# Fitting a minibinder to a Rieske domain-containing protein

A leucine sits on a loop between a glycine and an isoleucine, offering a binder both a greasy side chain and a stretch of polar backbone. It belongs to our target, a Rieske domain-containing protein from Prolixibacteraceae.

Target sequence: MQKKNINRKSGYSGMKYLFFIALTFLMYSSCDEIDSEIPDVPVRIELNLNSPLYNDLTFPGNTMLLKNAGFGGIIVTCLTEGEHFAYDAACTHEILPSCQVEPTGLIGTCSCCSSEFQLFYSATPVKGPAAAPLKQYNISLVGNTLKIYN

Starting minibinder, 94 residues: SEKEEIEKLYEKFKKEIEELNKKYPKTKSGNRIVAEISLEEYKGRPALLFAIEVYRKGEKEPKLKEPLMTSSKKEIIERTFEAFVVYFKQIAEQ

In silico complex, binder last:
């Protein structure tokens, strides 16, 4: 399993008594966040699986991209009967809404860096450069309605 | 026909799975691992079911059984098989 490290920094302005804080912060500075999370945006989506638009999500092995949901789109997977997963389509190597992972069956491919992700369970990368799994949303099936939320 | 395409893919992938099983008969931790394929029908459509089973030493029931079923579209089946092989190898490395 390969982990991808992405740096994200925020500066600290000078403060009195920084010596004690600096000692603890030096430990944290050496552990700068290398992986960054895909930004949280509000997600509350309901898909009617009886609709011709979404009926494919009743068939195992099918995936669907909701291009205008979440941060970079939302991928919905039907893995087995009644078992669904939802992910943000933003690639974890280049975290931009324009770097959209495009699903074909149970493999998603980043349009920017060509990283590949398995689109089930935690959606771990299977081909780099991405090293972190896709951001995952809550998903539940109630009757014939898939509910996707955070 | 769609059925004929799926049957050809079944025979192709069956051979590839046989080679996969020869190469990886056990996980790194020593459990027996088996890749399987079957030709199925789901809601009136032909489908392929791929499965990974992992067995502890001497046990008849698998500690892990991971099915991946796929639709009847050729491109989707091919990409699903690719995902299956990668996932199988990841499990085999455990």
């Amino acid at each position: 399993m390969q982990k991808k490290n992405i740096n994200r920094k925020s500066g600290y302005s000078g403060m009195k008594y920084l010596f004690f804080i600096a000692l603890t912060f030096l430990m944290y500075s050496s552990c700068d966040e290398i992986d960054s999370e895909i930004p949280d945006v509000p997600v509350r989506i309901e898909l009617n699986l009886n609709s011709p638009l979404y009926n494919d999500l009743t068939f195992p092995g099918n995936t669907m991209l909701l291009k205008n949901a979440g941060f970079g789109g939302i991928i919905v997977t039907c893995l087995t009967e009644g078992e669904h997963f939802a992910y943000d389509a933003a690639c974890t190597h280049e975290i931009l809404p324009s770097c959209q992972v495009e699903p074909t069956g149970l493999i998603g491919t980043c349009s920017c860096c060509s990283s590949e992700f398995q689109l089930f369970y935690s959606a771990t990368p299977v081909k780099g450069p991405a090293a972190a799994p896709l951001k995952q949303y809550n998903i539940s099936l109630v009757g014939n309605t898939l509910k996707i939320y955070n | 026909s769609e059925k004929e395409e799926i049957e050809k893919l079944y025979e192709k992938f069956k051979k590839e799975i046989e080679e996969l099983n020869k190469k990886y008969p056990k996980t790194k931790s020593g459990n027996r691992i088996v890749a399987e394929i079957s030709l199925e029908e789901y809601k009136g459509r032909p489908a392929l079911l791929f499965a990974i089973e992992v067995y502890r030493k001497g046990e008849k029931e698998p500690k892990l059984k991971e099915p991946l079923m796929t639709s009847s579209k050729k491109e989707i089946i091919e990409r699903t098989f690719e995902a299956f092989v990668v996932y199988f190898k990841q499990i085999a490395e455990q």

That leucine is the target's L106. The binder lays its second helix across it, while a strand and nearby loops meet target T58, F59 and P60. Every structure and binding verdict here comes from computation, not measurement.

## 1. E66L

Q: What happens when E66L puts a hydrophobic residue in a binder loop?

A: Predicted binding is essentially unchanged. The glutamate's hydrogen bond to target Y121 gives way to leucine contacts with target L79 and F120. Meanwhile, binder L68 leaves target L106, and binder M69 loses its backbone hydrogen bond to target G61. Gains and losses may cancel, and the starting design stays.

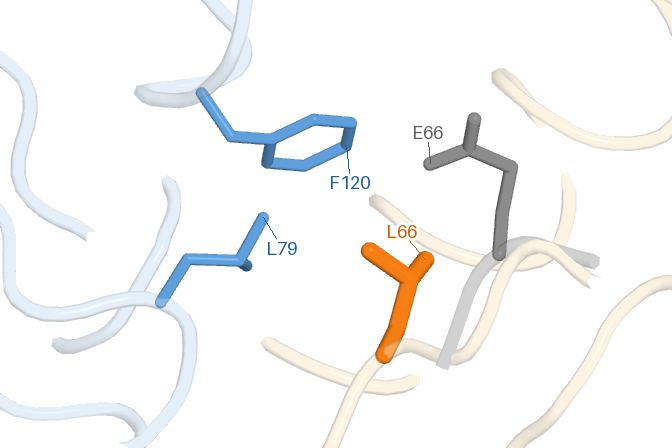
E66L near target L79 and F120, with the old binder laid onto the new pose: old side chain gray, new one orange, target residues blue. In every panel, a dashed line is a polar contact in that particular model; only those that persist from model to model count as bonds in the text.

## 2. I76H

Q: How does I76H fare in the binder's second helix?

A: Predicted binding is improved, making this the best design so far. Isoleucine rests against target G105, whereas histidine reaches T104 as well, and binder T80 gains a hydrogen bond to the backbone of target L106. The ring may seat the helix more snugly.

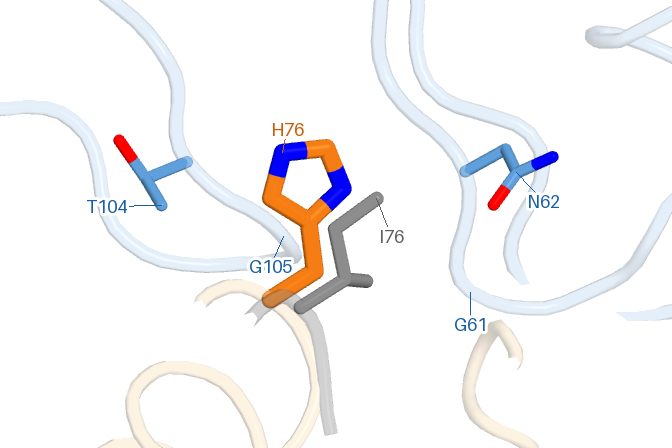
I76H beside target G61, N62, T104 and G105.

## 3. K43W

Q: What does K43W do in the loop after the binder's first strand?

A: It is predicted to be severely damaging and is dropped. Lysine hydrogen-bonds to target T58, including its backbone, and lies against F59. With tryptophan, the binder cannot be placed reliably, perhaps because a rigid ring cannot reproduce that flexible polar reach.

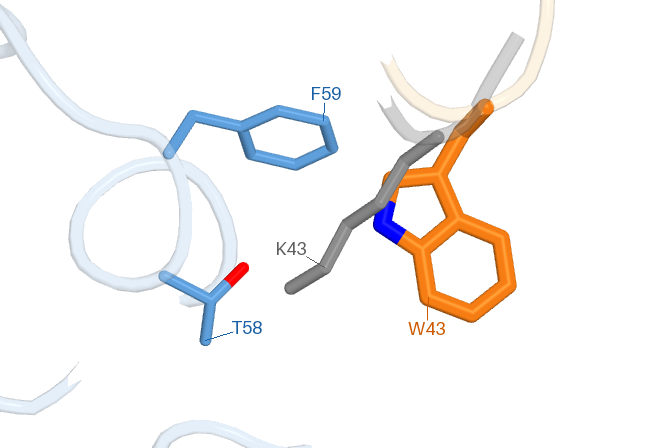
K43W laid onto the earlier pose, near target T58 and F59.

## 4. Y42L/R45S/S71T

Q: Where does Y42L/R45S/S71T, spanning two binder strands and a loop, rank?

A: Far lower, so it is set aside. Binder Y42 normally touches target F59 and P60 and hydrogen-bonds to E81, while binder R45 and S71 only graze the target. Losing the tyrosine is a plausible cause, but the mutations come together and yield no trustworthy complex to inspect.

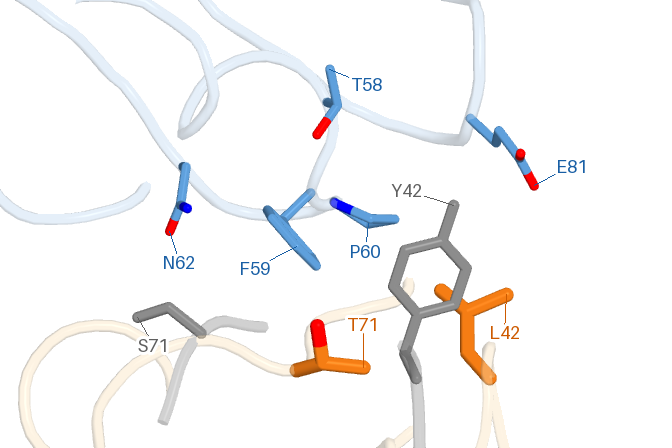
Y42L and S71T with target T58, F59, P60, N62 and E81.

## 5. A83Q

Q: What follows when A83Q lengthens a side chain on the second helix?

A: Predicted binding is sharply reduced, and alanine stays. Its methyl group nestles against target L106 and I107. The candidate has no dependable binding geometry, which suggests there is too little room for glutamine.

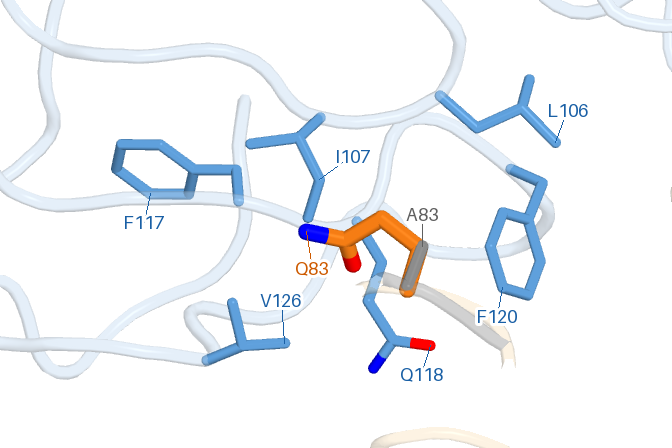
A83Q laid onto the earlier pose, among target L106, I107, Q118 and F120.

## 6. L64A/T80M/A83L

Q: How does L64A/T80M/A83L, trimming a loop residue and enlarging two on the helix, compare?

A: This candidate is predicted to bind much worse and is discarded. Binder L64 has no consistent target contact, but T80 and A83 both meet target L106. Methionine cannot donate threonine's hydrogen bond, and leucine may crowd the alanine's spot. With no convincing complex, neither explanation can be singled out.

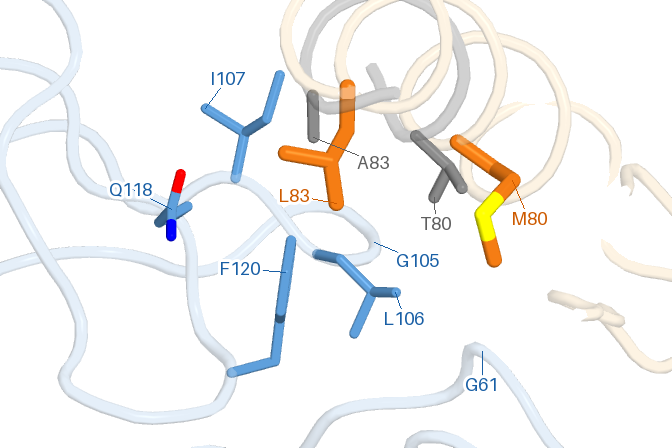
T80M and A83L near target G61, G105, L106 and I107.

## 7. Y42M/R45M/M69Y

Q: What comes of Y42M/R45M/M69Y in the binder's strands and loop?

A: It is predicted to diminish binding greatly and goes no further. All three original residues touch the target's F59 and P60 patch, R45 only lightly. The new placement is uncertain. Methionine lacks the hydroxyl that binder Y42 offers target E81, though any of the mutations could contribute.

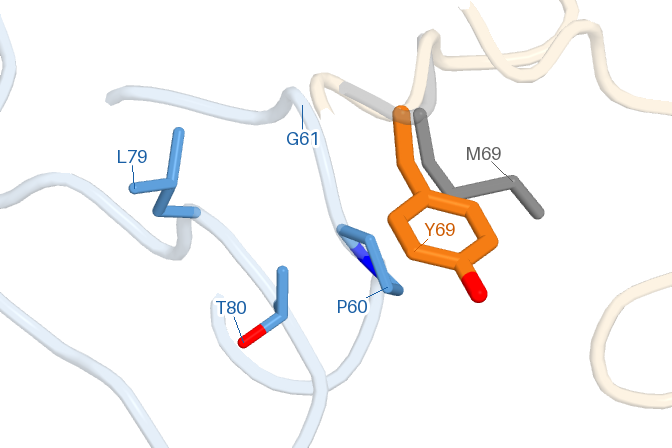
M69Y with target P60, G61, L79 and T80.

## 8. H76Q

Q: What changes when H76Q swaps the helix's histidine for an amide?

A: The candidate ranks lower, so histidine remains. Glutamine keeps contact with target G105 but loses T104. Isoleucine also misses T104, supporting the idea that histidine's shape matters more than polarity alone.

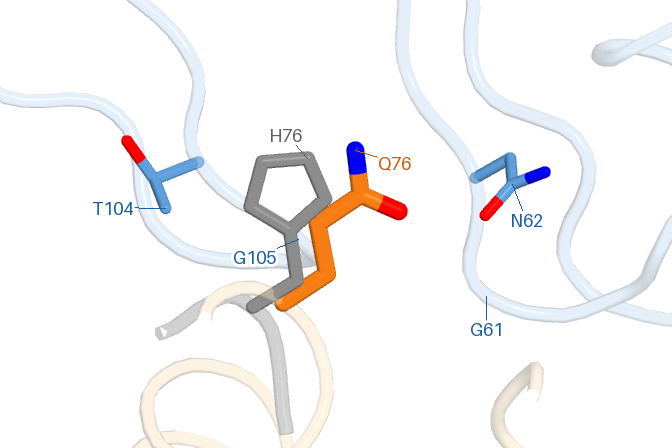
H76Q beside target G61, N62, T104 and G105.

## 9. V86F

Q: How does V86F play out farther along the helix?

A: It is predicted to boost binding and joins the best design so far. Both valine and phenylalanine lean on target V126, so no new partner explains the gain. The larger ring may simply bury more hydrophobic surface.

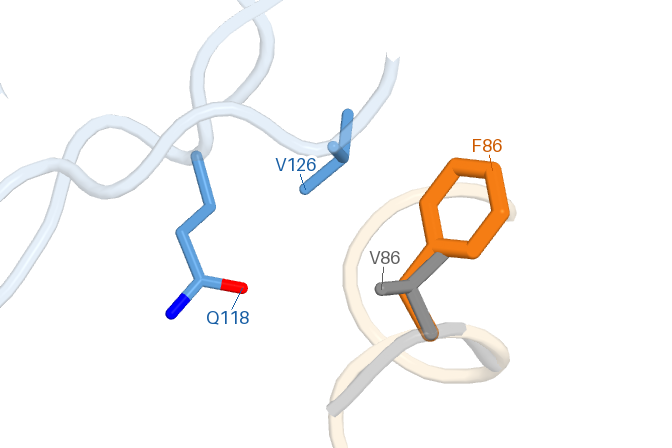
V86F next to target Q118 and V126.

## 10. L68V/T70I/E75K

Q: What about L68V/T70I/E75K, two loop mutations and a charge reversal on the helix?

A: Predicted binding is reduced, and none is kept. Binder V68 still meets target L79 and L106 but falls short of F120. Binder I70 brushes target P60 but no longer G61, and binder position 75 stays against target T104. The shorter reach at 68 may matter, but it is not isolated here.

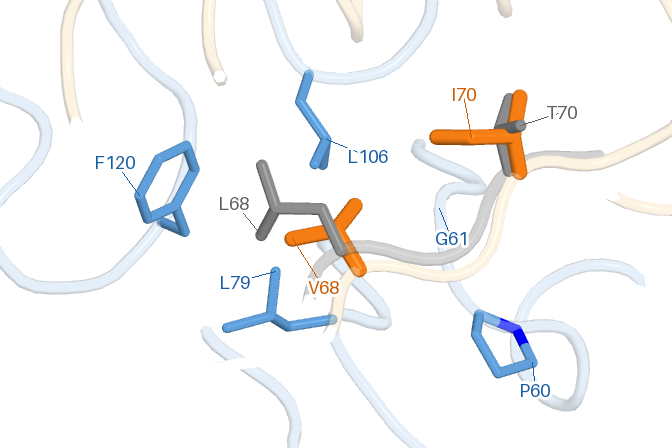
L68V and T70I with target P60, G61, L79, L106 and F120.

## 11. T70A

Q: What is the effect of T70A alone in that loop?

A: The design is predicted to bind worse, so threonine stays. Threonine skims target P60 and G61, and alanine only P60. Binder K43 gains a hydrogen bond to target T58, but binder L68 loses target L106. Threonine may help shape the loop that positions its neighbors.

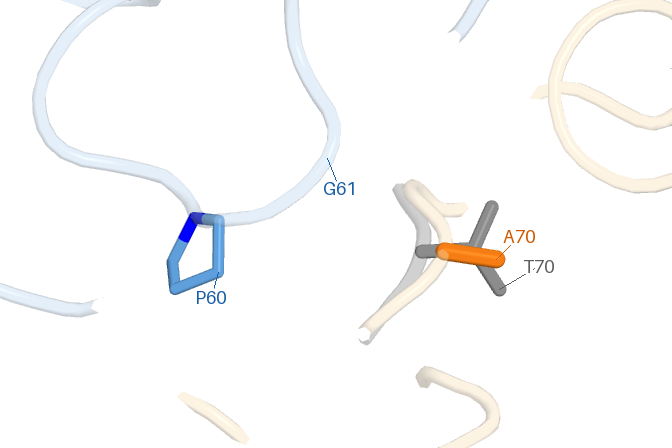
T70A near target P60 and G61.

## 12. A83E

Q: How does the helix take an acidic side chain, with A83E?

A: The mutation is predicted to be highly damaging and is rejected. No reliable bound arrangement emerges. Glutamate would bring bulk and charge to where alanine meets target L106 and I107. Since the glutamine and leucine candidates also rank far lower, size is the likeliest common problem.

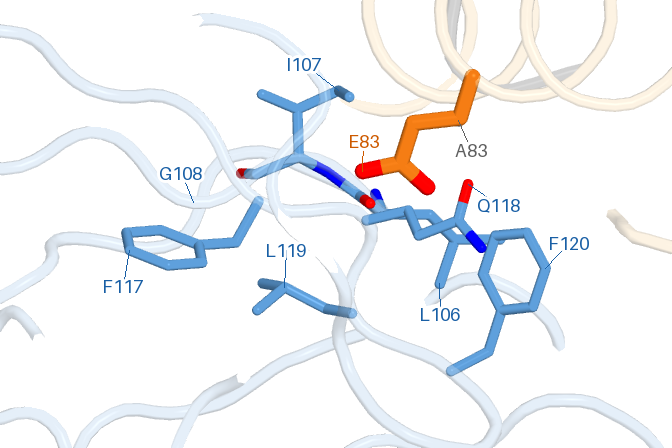
A83E laid onto the earlier pose, among target L106, I107, Q118 and F120.

## 13. L68F

Q: What does an aromatic ring do in the binder loop, with L68F?

A: It is predicted to diminish binding, and leucine is retained. Both side chains touch target L79, L106 and F120, so the contacts do not explain the difference. Leucine may suit this space better than either a flat ring or the shorter valine.

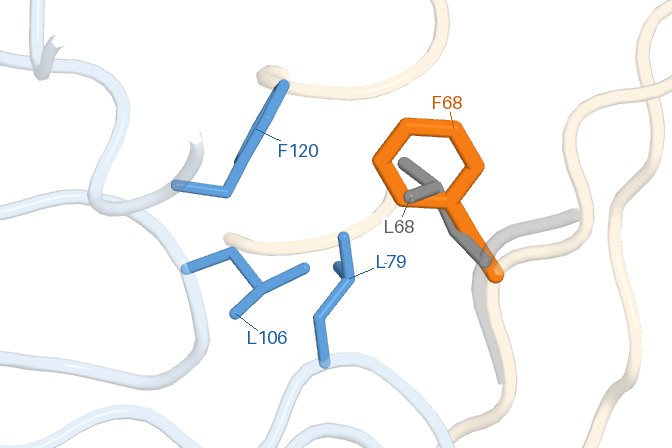
L68F among target L79, L106 and F120.

## 14. K43E/L68Q/R79E

Q: Where does K43E/L68Q/R79E, with two charge reversals and a polar loop residue, land?

A: It ranks far lower and is abandoned. Beforehand, binder K43 bonds to the backbone of target T58, binder L68 sits among hydrophobic residues, and the helix's R79 forms a salt bridge with target E116. Afterward, the binder's position is unresolved. Repulsion from target E81 and E116 is plausible, as is lost hydrophobic contact.

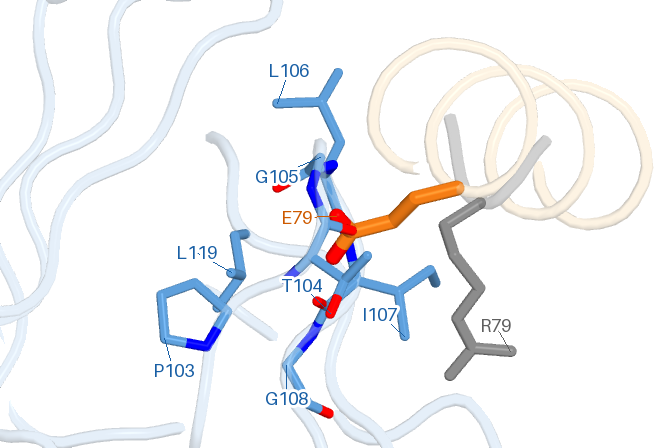
R79E laid onto the earlier pose, near target T104, G105, L106 and I107.

## 15. T80N

Q: What results from T80N, trading hydroxyl for amide on the helix?

A: It is predicted to be advantageous and is carried forward. Like threonine, asparagine touches target L106 and hydrogen-bonds to its backbone, but it also bonds to the backbone of target G61. Bridging these segments probably helps. Elsewhere, binder S71 gains a backbone hydrogen bond with target P60 and binder K73 a salt bridge with target D56, while binder L68 loses target F120.

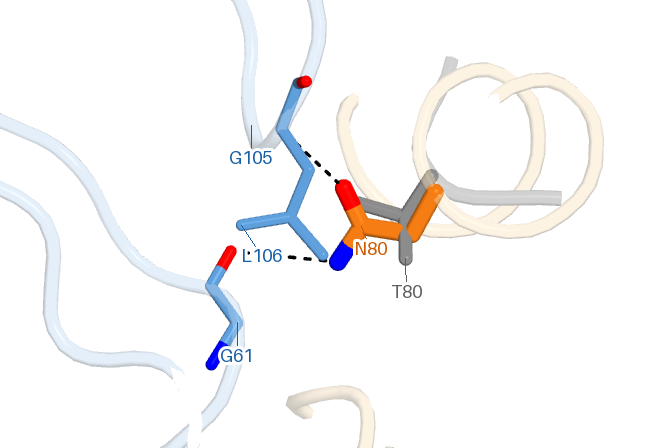
T80N with target G61, G105 and L106.

## 16. K43R/E66L/R79K

Q: How does K43R/E66L/R79K, across two loops and the helix, turn out?

A: It is predicted to bind better, and all three mutations are kept. Binder K43 at this stage only touches target F59; arginine adds hydrogen bonds to T58 and a salt bridge with E81. Binder L66 trades target Y121 for L79 and F120. Binder K79 keeps the salt bridge to target E116 but loses the hydrogen bond to T109.

Binder E82 also gains contact with target I107, while binder Y42, L68 and S71 lose links to target F59, L79 and P60, respectively. E66L alone is merely tolerated in the starting design, making R43 a tempting explanation, but no candidate isolates it.

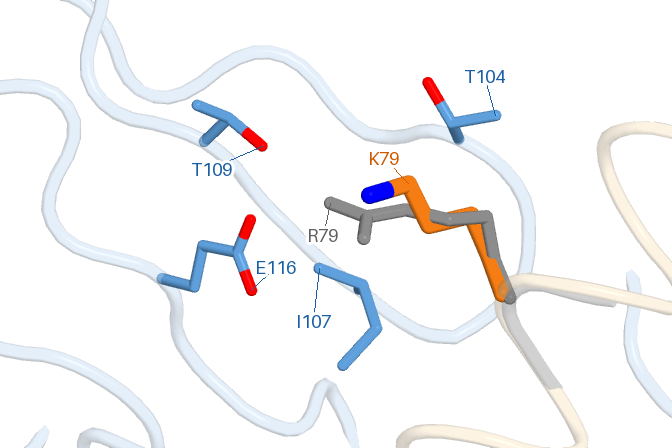
R79K beside target T104, I107, T109 and E116.

## What this target wants from a binder

The overall best design carries K43R/E66L/I76H/R79K/T80N/V86F. It is predicted to bind far better than the start, with a confidently modelled interface.

Final sequence: SEKEEIEKLYEKFKKEIEELNKKYPKTKSGNRIVAEISLEEYRGRPALLFAIEVYRKGEKEPKLKLPLMTSSKKEHIEKNFEAFVFYFKQIAEQ

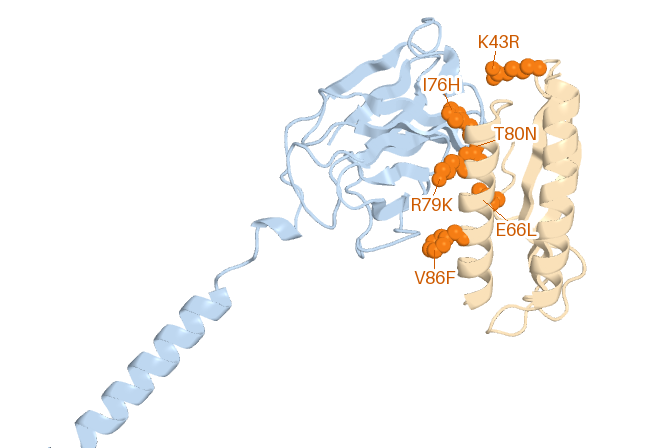
The final complex, with the target pale blue, the binder pale orange and side chains that differ from the start as orange spheres.

The predictions favor a helix fitted closely over target T104 through I107. On the binder, that means a tiny alanine at 83, a histidine at 76 spanning target T104 and G105, an asparagine at 80 bonding to the target backbone, and a phenylalanine at 86 against target V126. In the adjoining binder loop, they favor leucine at 68 and threonine at 70.

Around this core, the higher-ranked designs keep binder Y42 near target P60 and E81, with flexible, positive side chains at binder 43 and 79 facing target T58 and E116, respectively. Much of that evidence comes from combined mutations, so it is less certain.

The predictions argue most strongly against enlarging binder position 83 or putting tryptophan at 43. More tentatively, they discourage replacing binder Y42 or making positions 43 and 79 acidic.